Biochemist: The target is a DUF1311 domain-containing protein from Burkholderiaceae: MRTAIGLLGLLTAHAALADDQSSYDDCMLAGLRDARSEVASNYIQRSCYALYRNGELLLPRERAYHECILQNMPGAREPSAISRIAQICSRRGQM

The starting binder is a nanobody, numbered sequentially along its chain: QVQLQESGGGLVQAGGSLRLSCAASGNPVSKYRMGWYRQAPGKEREFVAAIFPDGSTYYADSVKGRFTISRDNAKNTVYLQMNSLKPEDTAVYYCASTGSPYWGQGTQVTVSS

Folding the sequences together gives this model.
Amino acid sequence: MRTAIGLLGLLTAHAALADDQSSYDDCMLAGLRDARSEVASNYIQRSCYALYRNGELLLPRERAYHECILQNMPGAREPSAISRIAQICSRRGQM
Amino acid sequence: QVQLQESGGGLVQAGGSLRLSCAASGNPVSKYRMGWYRQAPGKEREFVAAIFPDGSTYYADSVKGRFTISRDNAKNTVYLQMNSLKPEDTAVYYCASTGSPYWGQGTQVTVSS
Repeated sequence: MRTAIGLLGLLTAHAALADDQSSYDDCMLAGLRDARSEVASNYIQRSCYALYRNGELLLPRERAYHECILQNMPGAREPSAISRIAQICSRRGQM
Repeated sequence: QVQLQESGGGLVQAGGSLRLSCAASGNPVSKYRMGWYRQAPGKEREFVAAIFPDGSTYYADSVKGRFTISRDNAKNTVYLQMNSLKPEDTAVYYCASTGSPYWGQGTQVTVSS
């Protein structure tokens, strides 16, 4: 039953890794269907990758940045608005 | 928006050292989380190191104790000092910023045995 503690920890890590490709695809589809510029699309794609392909390496503040991007970049069209969203999200996720 | 240019790669013998540079233009590197990533042939891009606006740093386990990320705010440049290089460190190294949506072309590091 000592393996149960290791199994619980392993299951947590495996669950995160096992969902990476499917969660990444869902993220990309959800974000990109509403993208209104190439720049916004690139922010969305990088954030989906960070959350779902490198997620185990993310600190909580890094995750907050990417979630902020995914909540706010879809629909953004104007270059100045996109730049401002990135600046705000960067401040929220890290200092 | 931030533009990033990596440099400093090259061929080095195992056990050697290199320092990579990431020159940024536009907004100050001190306002963004800056990071280094690498991609070896046939593998996915992987995280190497990050430095946050507050100066705290974070490293992948495979490079801890050997690599150091730093920045020079006056030059608007981030560095990756790579010591005790191993053949496994051979890759194209990319700089990244939360202020830019783009990867650059990267800089090749080749470590010969």

How does it sit?

Structural biologist: Every structure and binding outcome here is computed, not measured. The nanobody's CDR3 lies against the target's helical residues Asn42, Tyr43, Arg46 and Tyr65. CDR1 and CDR2 reach target Leu59, Arg61, Glu62, Ser90 and Gln94, while framework Glu44 pairs with target Arg53. Each design is compared with the best so far, the incumbent.

Biochemist: Binder Tyr32 rests on target Ser90, and binder Ser97 grazes target Arg46. Before I order Y32W with S97K, do they hurt binding?

Structural biologist: Yes, predicted binding suffers, and no reliable pose emerges. Tryptophan may be too bulky, or lysine may repel Arg46.

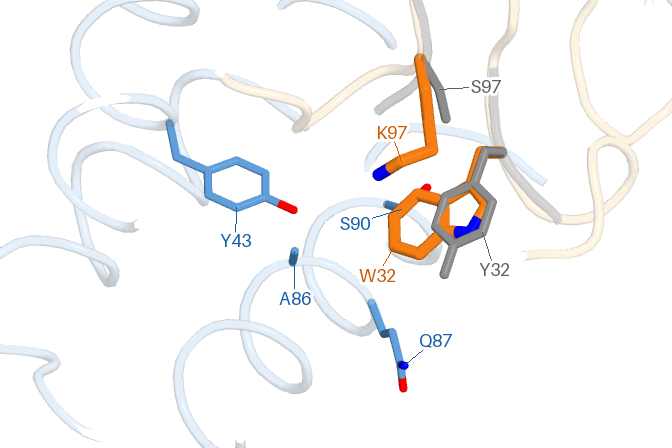
Y32W and S97K overlaid on the incumbent's pose near target Gln87 and Ser90, with old side chains gray, new ones orange and target residues blue. Each close-up shows one of several predicted models, with close polar atoms joined by dashes; the text follows the consensus of the predictions, so the two can differ.

Biochemist: Binder Lys31 brushes target Ser90, and binder Tyr58 lies against target Leu59. Should K31E with Y58L be avoided?

Structural biologist: Yes, predicted binding drops, with the placement uncertain. Leucine may cover Leu59 less well than a ring, though the charge reversal could also matter.

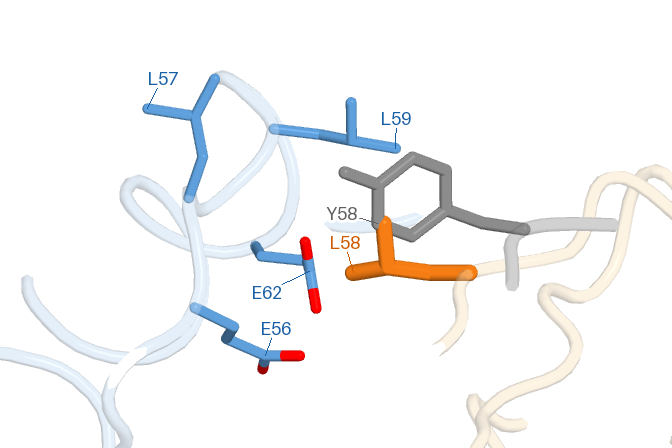
Y58L beside target Leu57 and Leu59.

Biochemist: In CDR2, Phe52 contacts target Leu59, Arg61 and Glu62, and Asp54 forms a salt bridge with Arg61. F52L with D54I would impair recognition: true?

Structural biologist: True, modelled recognition is impaired. There is no dependable pose, but isoleucine cannot pair with a charge, and leucine offers less surface than phenylalanine.

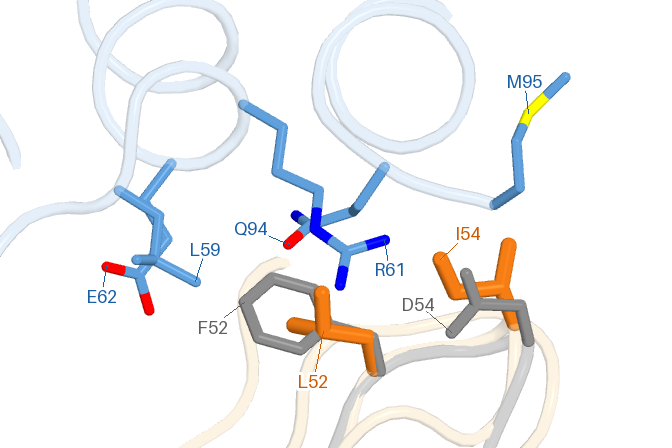
F52L and D54I overlaid near target Leu59, Arg61 and Glu62.

Biochemist: In CDR3, Ser100 has a backbone hydrogen bond with target Arg46, while Tyr102 touches and hydrogen-bonds to target Asn42. Do S100L and Y102D hurt?

Structural biologist: Yes, binding is expected to suffer, and the binder finds no clear position. Leucine might crowd the loop, and aspartate gives up the ring against Asn42.

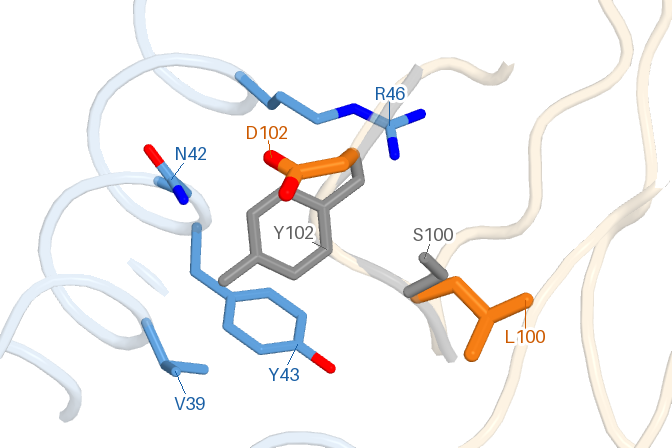
S100L and Y102D overlaid near target Asn42 and Arg46.

Biochemist: In CDR1, Tyr32 meets target Ser90, and Arg33 forms a salt bridge with target Glu62. Should I avoid Y32R with R33I?

Structural biologist: Yes, computed binding falls, with no trustworthy pose. An arginine moved one place along probably cannot replace the bridge to Glu62.

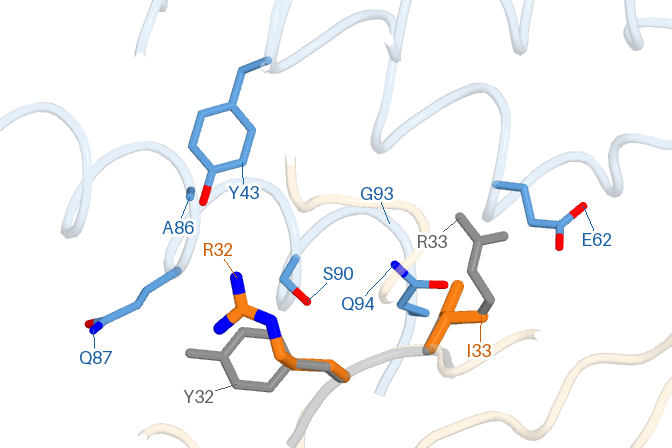
Y32R and R33I overlaid near target Glu62 and Ser90.

Biochemist: Pro53 in CDR2 touches target Gln94, and Gly99 in CDR3 has a backbone hydrogen bond with target Tyr43. Would P53Y with G99V impair recognition?

Structural biologist: No, predicted recognition improves greatly, and both edits enter the incumbent. Tyr53 lies against target Gln94 and Met95, forming a backbone-to-backbone hydrogen bond with Met95. Val99 keeps the Tyr43 bond and adds target Ala86 and Gln87. Binder Arg33 also gains contact and a backbone bond with Met95, and binder Tyr32 reaches Gln87. Both new side chains plausibly fill unused space, but I cannot divide the credit.

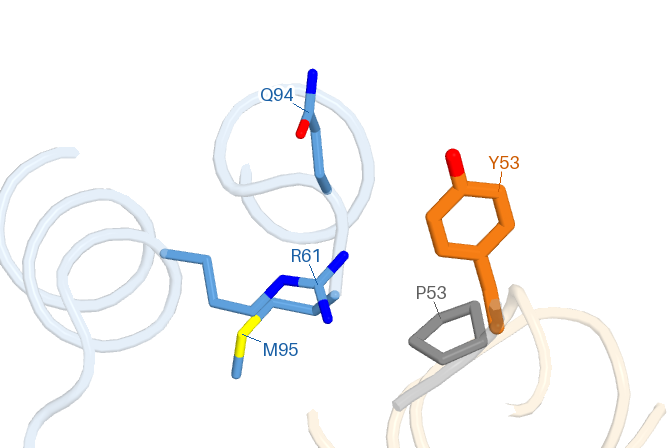
P53Y beside target Arg61, Gln94 and Met95.

Biochemist: Binder Arg33 now holds target Glu62 and Met95, and binder Tyr102 rests on target Asn42. Before I order R33I with Y102R, do they hurt?

Structural biologist: Yes, predicted binding suffers badly, with no settled pose. Isoleucine again removes the salt bridge, and Arg102 may be unwelcome near target Arg46.

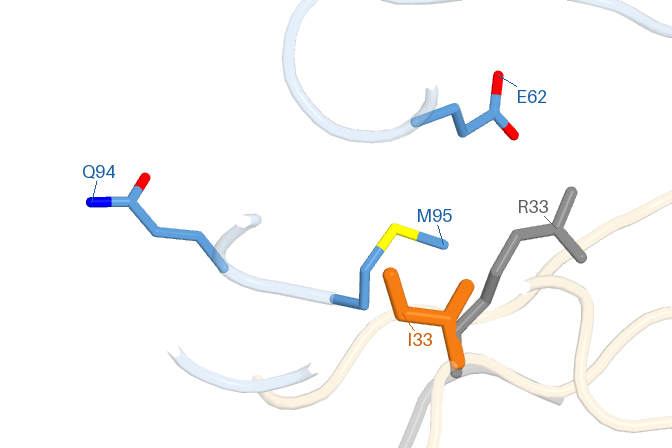
R33I overlaid near target Glu62 and Met95.

Biochemist: Binder Thr98 touches target Tyr65 and Met95, with hydrogen bonds to Tyr65 and Ser90. Binder Pro101 meets target Asn42 and Tyr43, with a backbone bond to Arg46. Should T98I with P101N be avoided?

Structural biologist: Yes, expected binding drops sharply, and the placement is unresolved. Isoleucine lacks threonine's hydroxyl, and losing proline may loosen CDR3.

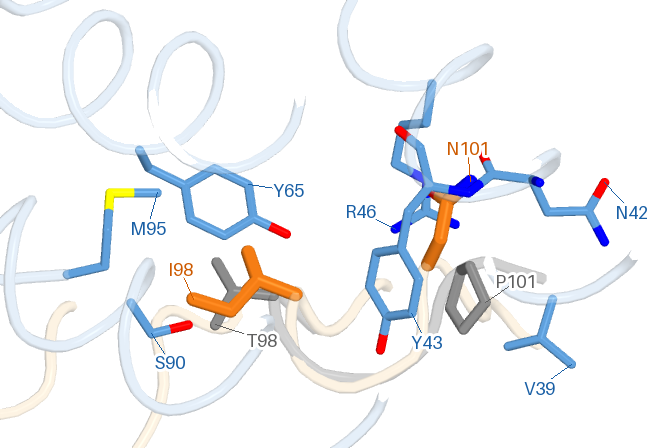
T98I and P101N overlaid near target Asn42, Tyr43, Tyr65 and Ser90.

Biochemist: Binder Ser97 has a backbone bond with target Arg46, and Thr98 has those same contacts. S97D with T98I would impair recognition: true?

Structural biologist: True, and severely so in the prediction. The binder adopts a different pose, where Asp97 has no lasting target contact and Ile98 makes a backbone bond with target Asn54. No salt bridge to Arg46 appears. Isoleucine at 98 is again a suspect, though never tried alone.

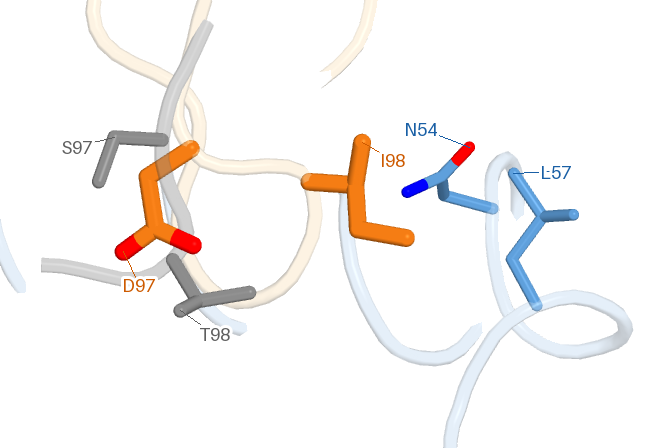
S97D and T98I near target Asn54 and Leu57, with the old binder laid onto the new pose.

Biochemist: Binder Tyr58 covers target Leu59, and binder Pro101 contacts target Asn42, Tyr43 and Arg46. Do Y58P and P101K hurt binding?

Structural biologist: Yes, heavily, by the prediction, and no credible pose remains. Proline could distort the strand at 58, while lysine brings positive charge near Arg46.

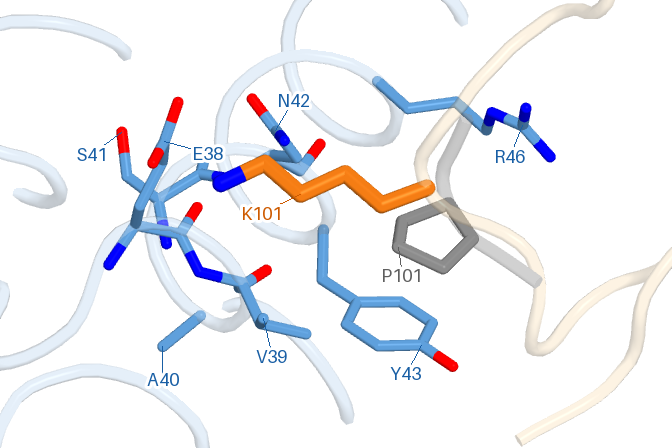
P101K overlaid near target Asn42, Tyr43 and Arg46.

Biochemist: Should I avoid Y58S with S97G, at the binder residues touching target Leu59 and Arg46, respectively?

Structural biologist: Yes, computed binding falls steeply, with the pose in doubt. Serine probably leaves Leu59 uncovered, and glycine may make the base of CDR3 too flexible.

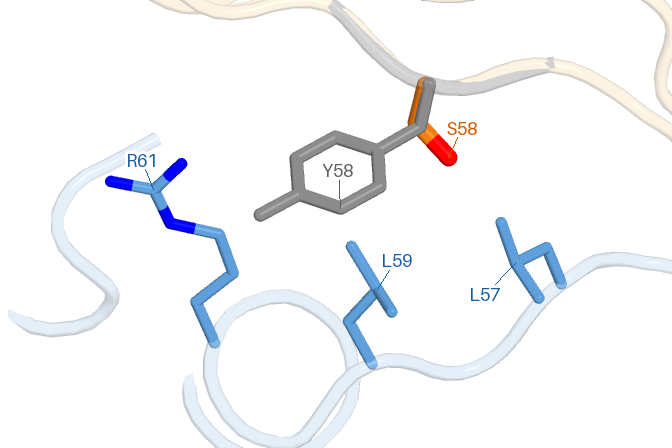
Y58S overlaid near target Leu57, Leu59 and Arg61.

Biochemist: Pro28 in CDR1 has no lasting target contact, and Tyr102 in CDR3 rests on target Asn42. P28T with Y102F would impair recognition: true?

Structural biologist: Not true; predicted recognition improves, and both edits join the incumbent. Thr28 also makes no persistent contact, while Phe102 touches target Glu38 and Val39 as well as Asn42. Shedding the hydroxyl may let the ring settle against that helix, although an indirect contribution from Thr28 remains possible.

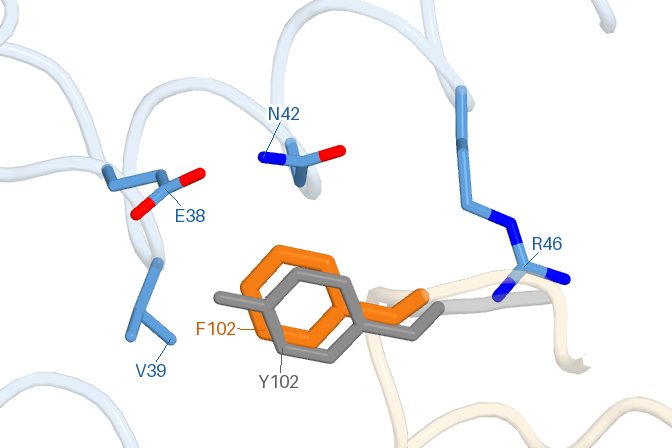
Y102F beside target Glu38, Val39 and Asn42.

Biochemist: Binder Tyr53 engages target Gln94 and Met95, and binder Val99 engages target Tyr43, Ala86 and Gln87. Before I order Y53T with V99G, do they hurt?

Structural biologist: Yes, modelled binding suffers greatly. Thr53 touches only Met95, without the backbone bond, and Gly99 merely grazes Tyr43. Binder Arg33 loses its backbone bond with Met95, Thr98 its bond with Tyr65, and Tyr32 its contact with Ser90. Binder Arg45 gains a backbone bond with target Tyr49, which does not compensate. Bulk at 53, 99 or both seems to support neighboring contacts.

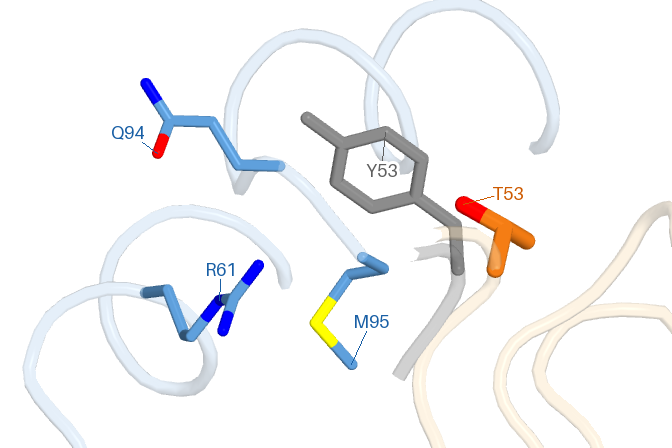
Y53T beside target Arg61, Gln94 and Met95.

Biochemist: Binder Thr98 still meets target Tyr65, Ser90 and Met95, and binder Pro101 meets target Asn42 and Tyr43. Should T98G with P101S be avoided?

Structural biologist: Yes, predicted binding plunges, and no convincing pose appears. Both edits trim contact surface and probably relax the loop.

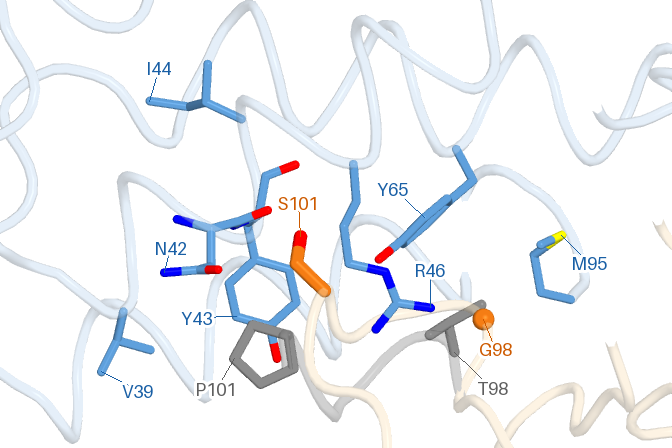
T98G and P101S overlaid near target Asn42, Tyr43 and Tyr65.

Biochemist: Take that same Thr98, plus binder Phe102, which lies along target Glu38, Val39 and Asn42. Would T98N with F102Y impair recognition?

Structural biologist: Yes, expected recognition is much poorer, with no firm placement. Earlier incumbents tolerate Tyr102, so I suspect Asn98 more. Polarity alone may not replace threonine's compact, branched shape.

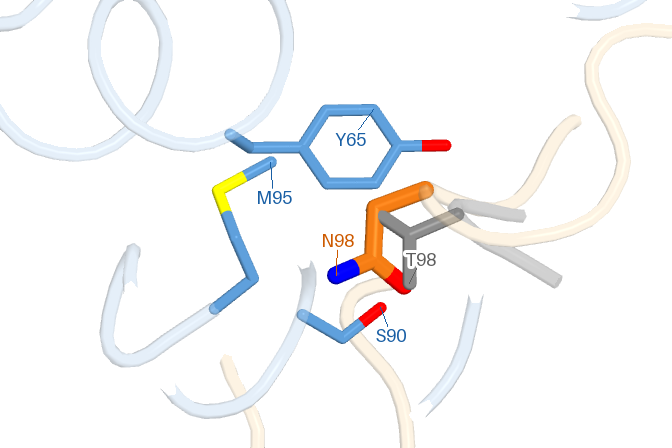
T98N overlaid near target Tyr65, Ser90 and Met95.

Biochemist: Binder Tyr32 touches target Gln87 and Ser90, and binder Ser56 hydrogen-bonds to target Arg61. Do Y32V and S56R hurt?

Structural biologist: Yes, computed binding suffers badly, and the pose is unreliable. Valine may fall short of that helix, and Arg56 would put like charges together at Arg61.

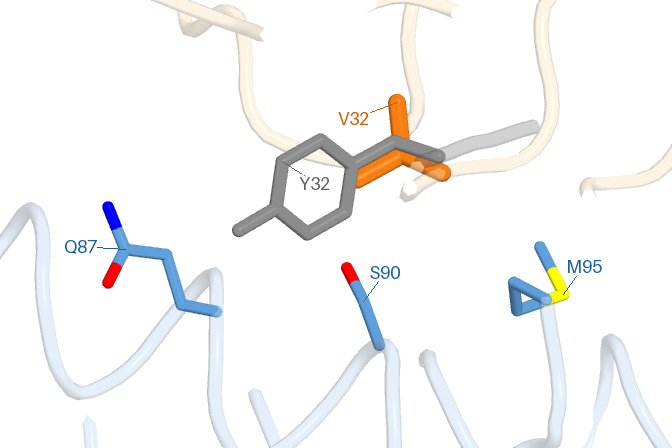
Y32V overlaid near target Gln87, Ser90 and Met95.

Biochemist: Binder Pro101 and Phe102 together cover target Glu38, Val39, Asn42 and Tyr43. Should I avoid P101W with F102H?

Structural biologist: Yes, predicted binding drops a long way, with no clear pose. Tryptophan may overfill proline's place, and histidine is a more polar partner for Val39.

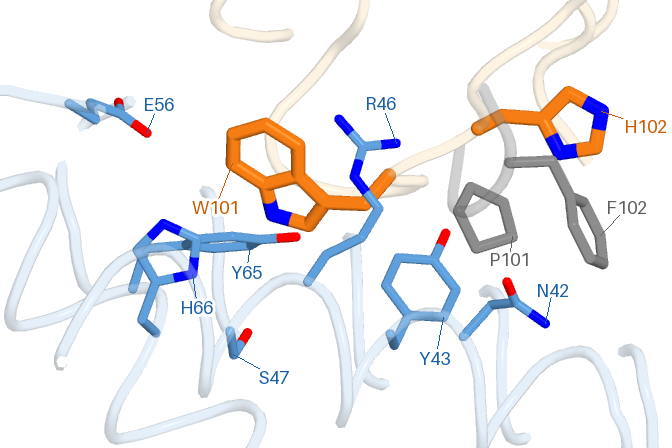
P101W and F102H overlaid near target Asn42, Tyr43 and Arg46.

Biochemist: Binder Phe52 contacts target Leu59, Arg61, Glu62 and Met95, and binder Tyr53 holds Gln94 and Met95. F52I with Y53W would impair recognition: true?

Structural biologist: True, modelled recognition is far weaker. Without a dependable pose, contacts cannot explain it, but 52 may need its ring, or tryptophan may be too large at 53.

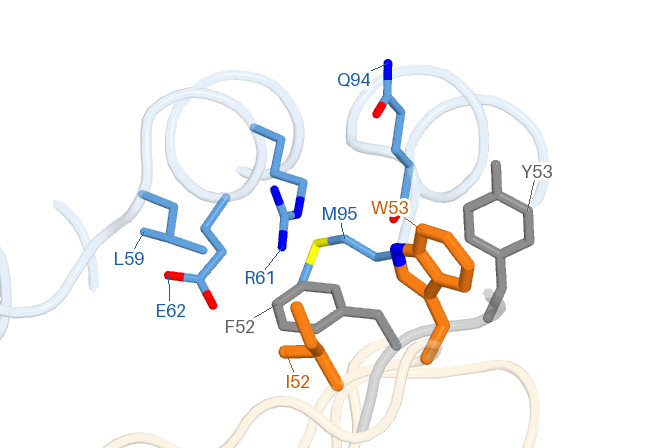
F52I and Y53W near target Leu59, Arg61, Glu62 and Met95.

Biochemist: Which design is best overall?

Structural biologist: The one carrying P28T, P53Y, G99V and Y102F: QVQLQESGGGLVQAGGSLRLSCAASGNTVSKYRMGWYRQAPGKEREFVAAIFYDGSTYYADSVKGRFTISRDNAKNTVYLQMNSLKPEDTAVYYCASTVSPFWGQGTQVTVSS

Its predicted binding is far better than the start's, though the modelled interface is only moderately confident.

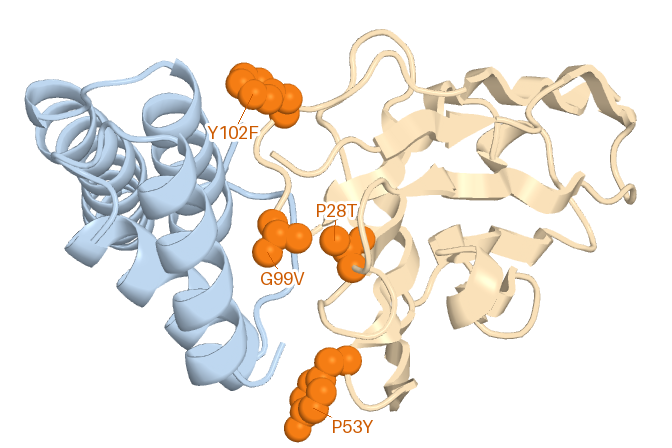
The final complex, with the target pale blue, the binder pale orange and side chains that differ from the start as orange spheres.

Biochemist: So what does this target want from a binder?

Structural biologist: The predictions favor hydrophobic and aromatic side chains of the right size: Tyr53 against target Gln94 and Met95, Val99 against target Ala86 and Gln87, and Phe102 along target Glu38, Val39 and Asn42. They favor keeping the binder's rings at 32, 52 and 58, its compact, hydroxyl-bearing Thr98 between target Tyr65 and Ser90, and its rigid Pro101 against target Asn42 and Tyr43. Charges are best matched, with binder Arg33 facing target Glu62, and binder Asp54 and Ser56 facing target Arg61.

They disfavor breaking those salt bridges, adding positive charge near target Arg46 or Arg61, shrinking 53 and 99 together, and putting tryptophan at 32, 53 or 101. Because every edit comes paired with another, each single-position preference remains an inference.